Client: The target is an RNA-binding protein from Sphingomonadales: MRVDKFLWFTRLTKTRAMAQAVAAGGHMRIDGRVIDRAHINVAPGNVLSFPLHDRVRVIRIEALPVRRGPAPEARACYSDLSPPPVDGGLAGT

My starting antibody Fv, with each chain numbered sequentially, is: VH: QVQLVQSGSELKKPGASVRISCKASGYTFTFYNMNWVRQAPGQGLEWMGWINTYTGNPTYAQAFTGRFVFSLDTSVNTAYLQINSLEAGDTAVYYCARPLSLITDSPGYWGQGTLVTVSS VL: QSALTQPPSASGSPGQSVTISCTGTSSDVRRMNYVSWYQQHPGSAPKLIIYEGSKRPSGVPDRFSGSKSGNTASLTVSGLQAEDEADYYCSSPLSLNEDVFGGGTKLTVL

Backbone model:
């Protein structure tokens, strides 16, 4: 599945244009390796890192979405591995 | 603190198999791929590939497709390298190595190495 | 055969600076922005001293520095000390699924 489509379908971005910009902007990494193209394929187990809203997001792909579905369906497709914000708001899981 | 502790040295005959272990501690094992690196006596470092510790899917460098098998036991935070049909040219030190961070894949934490000697 | 070329040896006297080169054989110069450098003493595992061209892991002295010009990455060791005598390897990604090490440079402190 294309990484830009993954970002769009999983609601990691609010628009398709943002998904393409994040994926092609030269700052996204797949398993620690920088990409510069929005059409690179991703799969379950890949770790994505990318800047979004003044922070670096780090997520692991759990499943590939089949559509841009409701928020619970979208959130089931990835795990958030990002360090907590400066306030430490995430409880250990 | 991050630690990678490898199994002890092995002396083997040609045609045998060996399995090297790399036990991880001090971090979440499934968050980081595990690299394997070979160094023959008096030679340079060779990247053998890596295994995704979440899925168990290995990726082998082209020269290491065939007799080399990466595997895991996530219940004990351990990665394995198995070498089948050992040849004299497999005599080397084998290292496991973890990326420095979630963002950077450069191996920043290394096991102590495991010497495998293949001798008739 | 390595896709990264290093000189087989380098030398310097205590207190001097020594530069070790790492030249790619690829025309894609952007990969050289992601070069890592490793120091290896005899009998020891490699130690990461530079990553992503110029960044130092915590605990690595600032007398180790990395740079890039075109298709050549360079490691500079300033204020050379006897303990810097070691083998040095560069490394870079070739693709999303492939890495390579340079052939190594033996640094001798005279």
């Amino acid at each position: 599945m294309r990484v830009d489509k993954f970002l769009w379908f999983t609601r990691l971005t609010k628009t398709r244009a943002m998904a393409q910009a994040v994926a092609a902007g030269g700052h996204m990494r797949i398993d620690g390796r920088v990409i510069d193209r929005a059409h690179i394929n991703v799969a379950p187990g890949n770790v994505l890192s990318f800047p979004l809203h003044d922070r670096v997001r780090v997520i692991r792909i759990e499943a590939l979405p089949v559509r841009r579905g409701p928020a619970p369906e979208a959130r089931a497709c990835y795990s958030d591995l990002s360090p907590p914000p400066v306030d430490g708001g995430l409880a250990g899981t | 603190q991050v630690q990678l502790v490898q199994s002890g040295s092995e002396l083997k005959k040609p045609g045998a198999s060996v399995r090297i272990s790399c036990k991880a501690s001090g971090y979440t094992f499934t968050f980081y791929n595990m690299n394997w690196v070979r160094q023959a006596p008096g030679q340079g470092l060779e990247w053998m590939g890596w295994i995704n510790t979440y899925t168990g899917n290995p990726t082998y460098a082209q020269a290491f497709t065939g007799r080399f098998v990466f595997s895991l036991d996530t219940s004990v935070n351990t990665a394995y390298l198995q070498i089948n049909s050992l040849e004299a040219g497999d005599t080397a030190v084998y290292y496991c190595a973890r990326p420095l961070s979630l963002i950077t894949d450069s191996p920043g934490y290394w096991g102590q190495g495991t010497l495998v000697t293949v001798s008739s | 055969q390595s896709a990264l070329t290093q000189p087989p040896s380098a030398s310097g006297s205590p207190g001097q600076s020594v530069t070790i080169s790492c030249t790619g054989t690829s025309s894609d110069v952007r990969r050289m922005n992601y070069v890592s450098w490793y120091q290896q003493h005899p009998g020891s595992a490699p130690k990461l001293i530079i990553y992503e061209g110029s960044k130092r892991p915590s605990g690595v002295p600032d007398r180790f520095s990395g740079s890039k010009s075109g298709n050549t990455a360079s490691l500079t060791v300033s204020g050379l000390q006897a303990e810097d005598e070691a083998d040095y390897y560069c490394s870079s990604p070739l693709s999303l699924n492939e890495d390579v090490f340079g052939g190594g440079t033996k640094l001798t402190v005279l």

Where does it sit?

Consultant: The heavy chain meets the target around Gly45, Val58, Arg60, Glu62 and Leu81, and both chains reach the target loop running from Arg29 to Asp36. Every structure and effect I describe comes from computer prediction, not measurement.

Client: Would heavy Y54N count as affinity-maturing?

Consultant: No, predicted affinity erodes sharply. Heavy Tyr54 lies against target Arg60 and Glu62 and hydrogen-bonds to the latter. Asparagine probably lacks the reach and flat surface to do both, and the variant has no reliable pose.

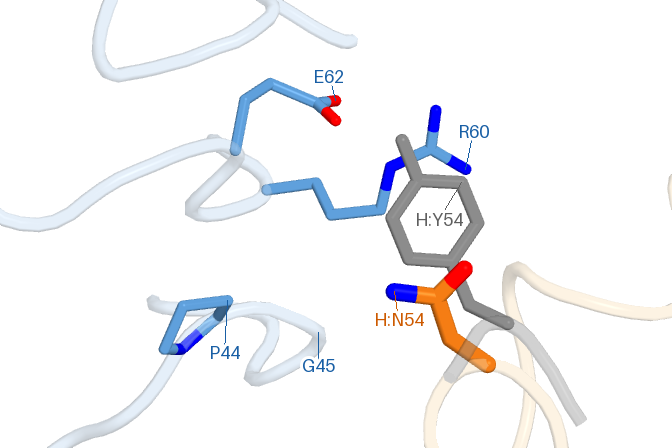
Heavy Y54N near target Arg60 and Glu62, with the old side chain gray, the new one orange and target residues blue. Throughout, dashed lines are the polar contacts of just the one model drawn; only those that persist from model to model count as bonds in the text.

Client: Does light S95T weaken or strengthen binding?

Consultant: It weakens predicted binding. Light Ser95 makes a backbone hydrogen bond with target Arg33. Threonine's branching might disturb the loop, but the variant's placement is too uncertain to tell.

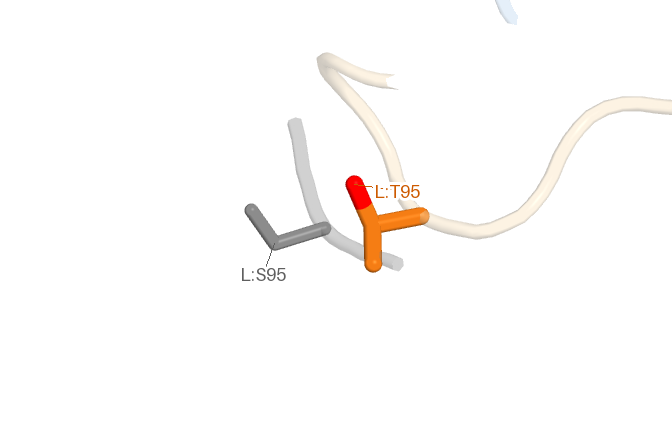
Light S95T, with no target residue close enough to draw.

Client: Does heavy N52S strengthen the hold on the target?

Consultant: No, modelled binding gets much weaker. Heavy Asn52 hydrogen-bonds to the backbone of target Gly45. The shorter serine may not span that gap, though no dependable pose emerges to check.

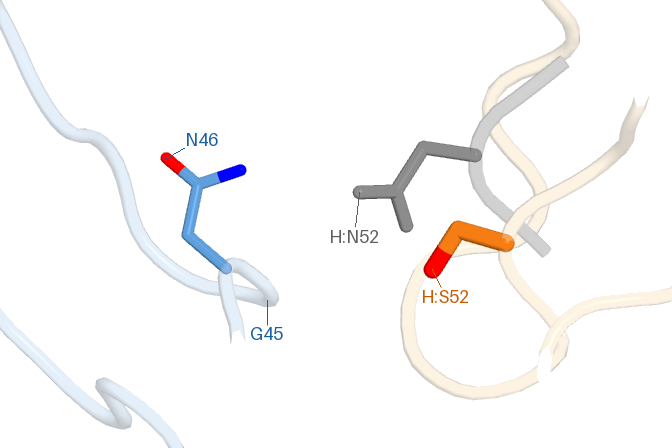
Heavy N52S near target Gly45 and Asn46.

Client: Does heavy Y54E help or hurt?

Consultant: It hurts badly in the prediction, leaving the pose unresolved. Glutamate could in principle pair with target Arg60, but it gives up the ring and would bring negative charge toward target Glu62, the tyrosine's hydrogen-bond partner.

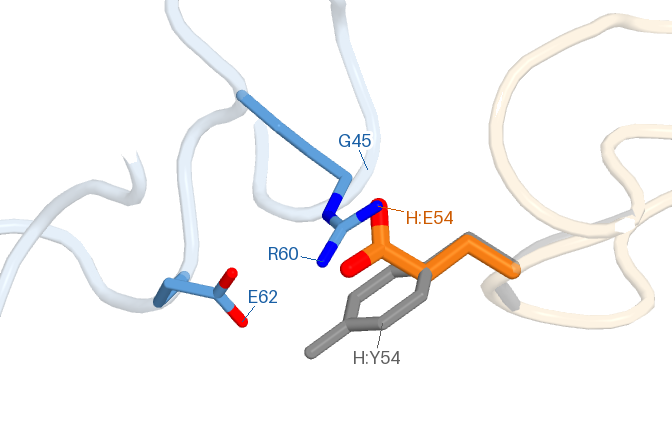
Heavy Y54E laid onto the earlier pose, near target Arg60 and Glu62.

Client: Would heavy F31Y mature affinity?

Consultant: Yes, predicted affinity improves, and this variant becomes the reference, our running best. Both rings rest on target Leu81. The added hydroxyl may suit a partly exposed position, but no new contact accounts for the gain.

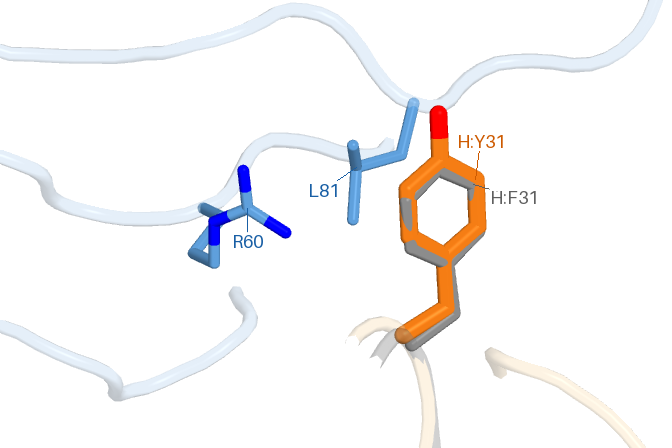
Heavy F31Y near target Arg60 and Leu81.

Client: Does heavy T28I + heavy D105P + light K55N weaken or strengthen binding?

Consultant: It strengthens computed binding, so all three swaps join heavy Tyr31 in the reference. Heavy Ile28 reaches target Thr93, where threonine had no stable contact. Heavy Pro105 stays against target Gly32 but gives up the aspartate's salt bridge to target Arg33, which also loses contacts with light Pro93 and Glu98. Light position 55 stays off the target. Added packing or a stiffer loop might outweigh the losses, but no single swap can take the credit.

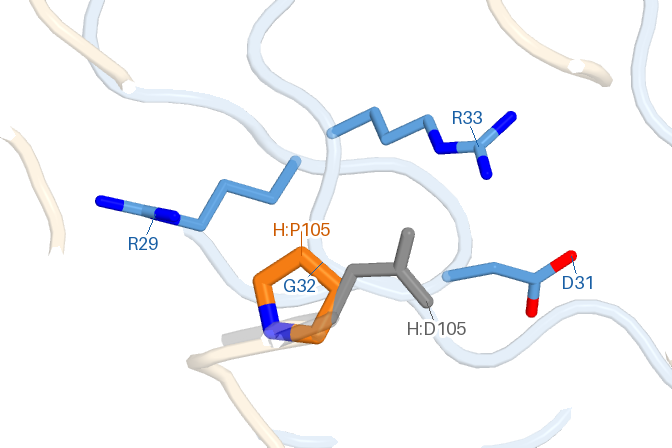
Heavy D105P near target Arg29, Gly32 and Arg33.

Client: Does heavy S101D + light V29P + light N97T tighten the hold?

Consultant: No, predicted binding stays roughly level, and the reference stands. The first two positions have no lasting target contact before or after, and light position 97 only grazes target Arg33 either way. Heavy Ile103 loses its backbone hydrogen bond to target Arg29, at no evident net cost.

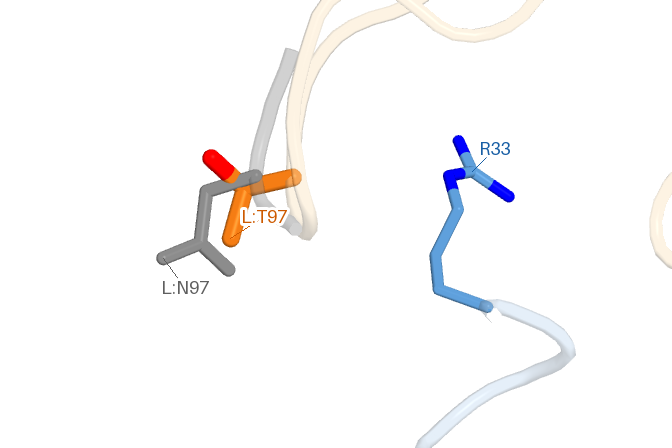
Light N97T near target Arg33.

Client: Does heavy Y54R help or hurt?

Consultant: It hurts predicted binding greatly. Arginine still lies against target Arg60 and Glu62, and even forms a salt bridge with the glutamate, but it puts positive charge beside Arg60. With asparagine and glutamate also faring poorly, I infer that this mixed-charge patch prefers a neutral ring that can hydrogen-bond.

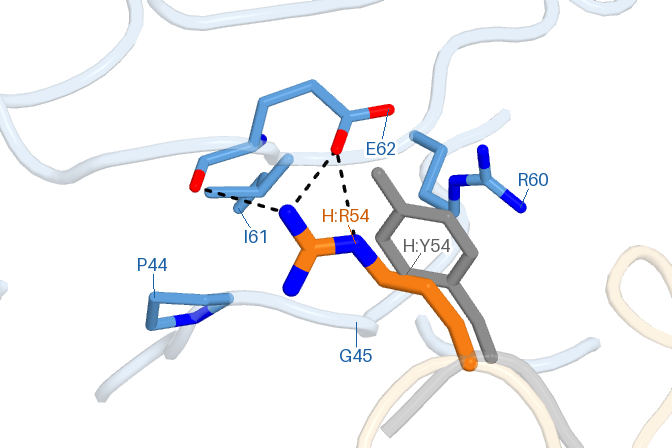
Heavy Y54R near target Arg60 and Glu62.

Client: Would heavy T30S + light S95L + light E98D be affinity-maturing?

Consultant: No, computed affinity falls steeply, with no trustworthy pose. In the reference, heavy Thr30 just brushes target Arg60, as light Ser95 and Glu98 do target Arg33. Such faint contacts don't explain the drop. Loop shape may matter, since the earlier swap of light Ser95 also lost ground.

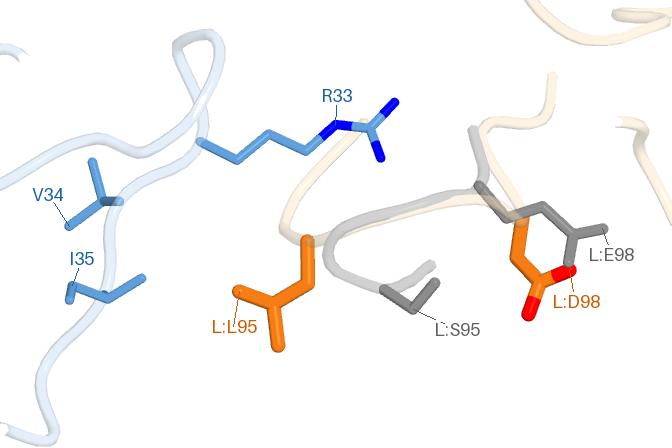
Light S95L + E98D laid onto the earlier pose, near target Arg33, Val34 and Ile35.

Client: Does heavy N52A + heavy I103W + light N97E weaken or strengthen binding?

Consultant: It weakens modelled binding severely, and the variant has no settled placement. Alanine cannot make heavy Asn52's side-chain hydrogen bond to target Gly45. Tryptophan may crowd the spot where heavy Ile103 touches target Ser49 and bonds through the backbone to target Arg29. Light Asn97 hardly meets the target. The asparagine at heavy 52 is a plausible suspect given the serine result, but it isn't isolated here.

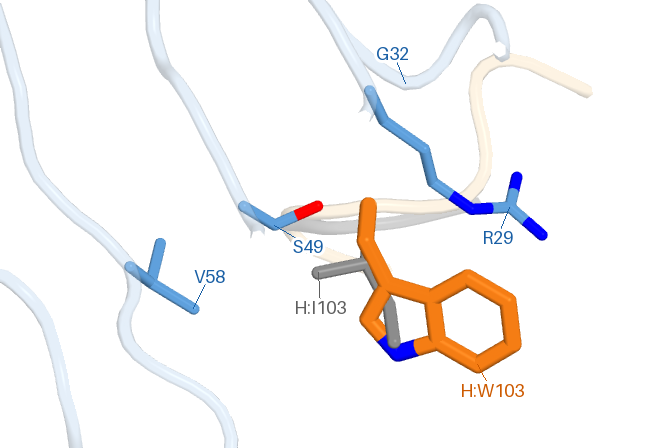
Heavy I103W laid onto the earlier pose, near target Arg29, Ser49 and Val58.

Client: Does light R30Y + Y34S + E98A strengthen the hold?

Consultant: No, it is predicted to be far weaker. Light Arg30's salt bridge to target Asp36 and light Tyr34's packing on target Val34 both vanish, and heavy Trp50 leaves target Asp31. Light Ala98 gains a backbone hydrogen bond to target Arg33, apparently too little to compensate.

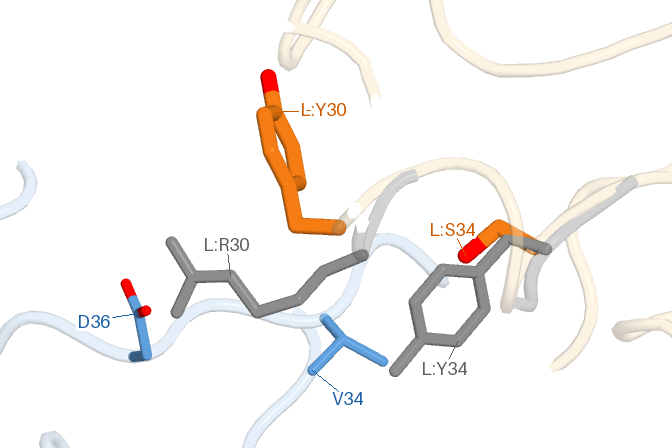
Light R30Y + Y34S near target Val34 and Asp36.

Client: Does light N97T alone help or hurt?

Consultant: Neither, by prediction, so it isn't kept. A glancing contact with target Arg33 becomes a backbone hydrogen bond, but an extra bond in a model need not mean a better interface.

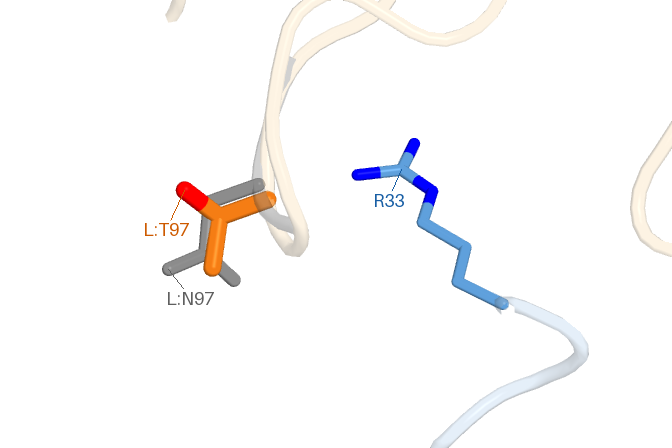
Light N97T near target Arg33.

Client: Would heavy W50D + light R30Y + light L96W mature affinity?

Consultant: No, predicted affinity erodes heavily. Heavy Trp50 covers target Asp31 and Arg33, whereas aspartate only skims Arg33. Light Tyr30 trades the salt bridge with target Asp36 for packing on target Val34. Light Trp96 keeps the leucine's contact with target Ile35 and Ile40 but loses the backbone bond to target Arg33. Heavy Tyr31 and Tyr54 pick up other contacts, while heavy Asn52 loses target Gly45 and heavy Leu102 loses target Val58. The disturbance is too widespread to blame on one swap.

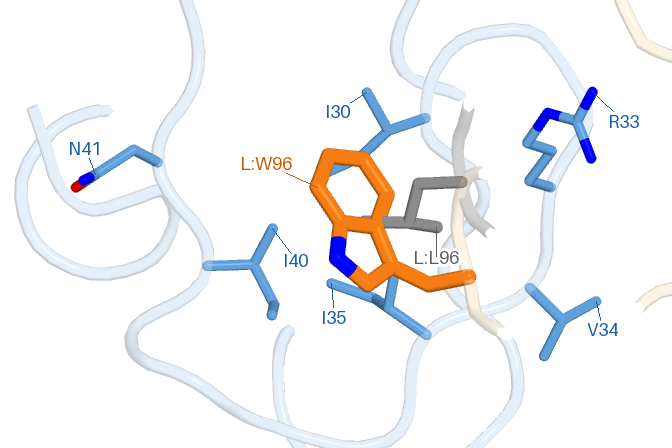
Light L96W near target Arg33, Ile35 and Ile40.

Client: Does heavy N33R weaken or strengthen binding?

Consultant: It greatly weakens computed binding. The asparagine scarcely touches target Asp31. Arginine forms a salt bridge there but comes close to the like-charged target Arg33. Heavy Trp50 loses both those residues, and heavy Asn52's hydrogen bond moves from target Gly45 to Pro44. Repulsion and crowding probably outweigh the new ion pair.

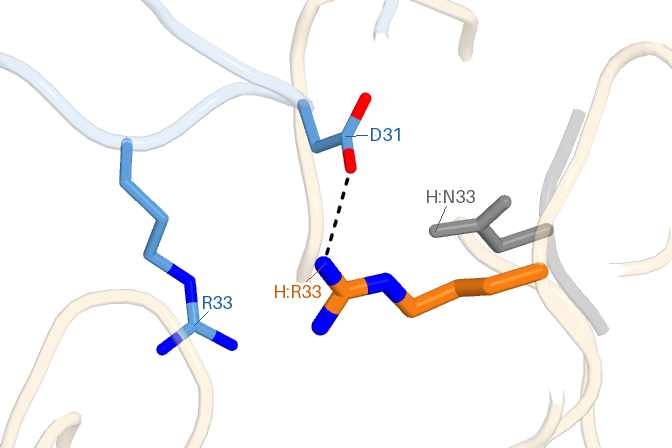
Heavy N33R near target Asp31 and Arg33.

Client: Does light Y34S by itself tighten the hold?

Consultant: No, predicted binding gets weaker. Serine loses the ring's contact with target Val34, the pose shifts, and heavy Leu102 comes off target Leu81. The ring seems to help seat the antibody. The drop is smaller than in the triple variant containing this swap, suggesting that its companions added to the cost.

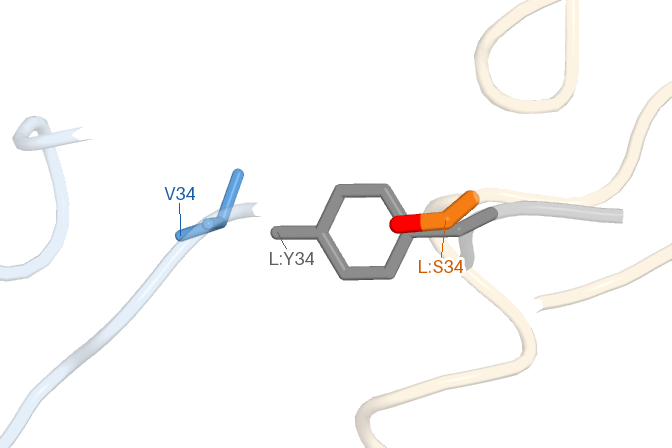
Light Y34S near target Val34.

Client: Does heavy P105I help or hurt?

Consultant: It hurts in the model. Isoleucine keeps the contact with target Gly32 and adds one with target Arg33, so lost contacts don't explain it. Proline may hold the loop in a more suitable shape.

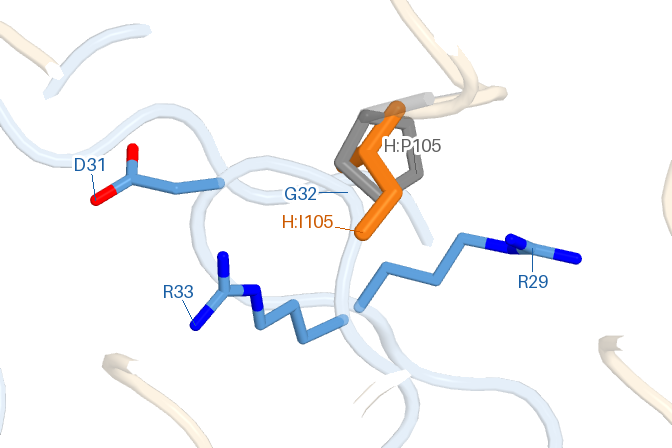
Heavy P105I near target Gly32 and Arg33.

Client: Would heavy W50S be affinity-maturing?

Consultant: No, it erodes predicted affinity. Serine loses tryptophan's contacts with target Asp31 and Arg33, although light Glu98 regains a backbone bond to the latter. The broad ring probably provides a surface for that target loop that a small side chain cannot.

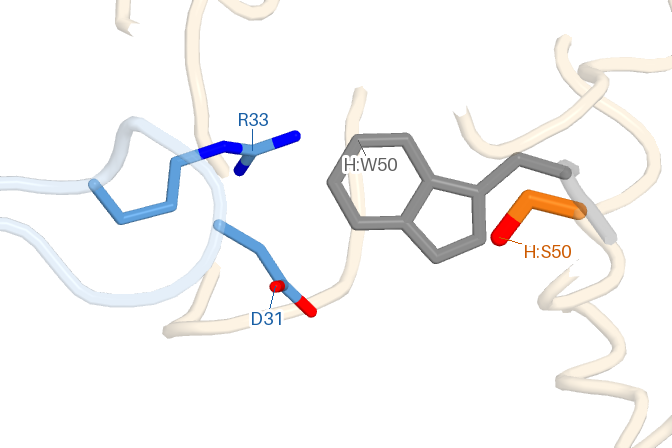
Heavy W50S near target Asp31 and Arg33.

Client: Which design is best overall?

Consultant: The reference with heavy T28I + F31Y + D105P and light K55N. It is predicted to bind far better than the start, with moderate confidence in the interface. Its sequence is: VH: QVQLVQSGSELKKPGASVRISCKASGYIFTYYNMNWVRQAPGQGLEWMGWINTYTGNPTYAQAFTGRFVFSLDTSVNTAYLQINSLEAGDTAVYYCARPLSLITPSPGYWGQGTLVTVSS VL: QSALTQPPSASGSPGQSVTISCTGTSSDVRRMNYVSWYQQHPGSAPKLIIYEGSNRPSGVPDRFSGSKSGNTASLTVSGLQAEDEADYYCSSPLSLNEDVFGGGTKLTVL

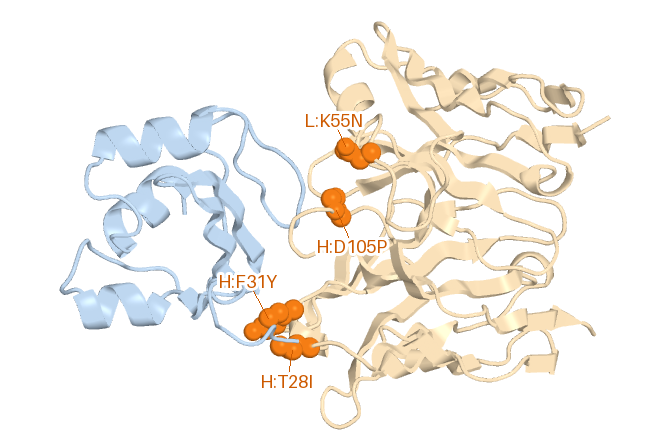
The final complex, with the target pale blue, the antibody pale orange and the changed side chains as orange spheres.

Client: So what does this target want from a binder?

Consultant: The predictions favor aromatic rings at four places: heavy Tyr54 across target Arg60 and Glu62, heavy Trp50 over target Asp31 and Arg33, heavy Tyr31 on target Leu81, and light Tyr34 on target Val34. They also favor heavy Asn52 for reaching the backbone of target Gly45, and proline over isoleucine at heavy 105.

Less directly supported are the aliphatic contacts of heavy Ile28, Leu102 and Ile103 and light Leu96, and the salt bridges from light Arg30, Glu52 and Asp99 to target Asp36, Arg29 and Arg33, respectively. None of these is tested alone.

The predictions argue against shrinking the rings or heavy Asn52, and against adding bulk at light Ser95. They also disfavor charged swaps at heavy 33 and 54, where the target pairs opposite charges and a side chain drawn to one risks repulsion from the other.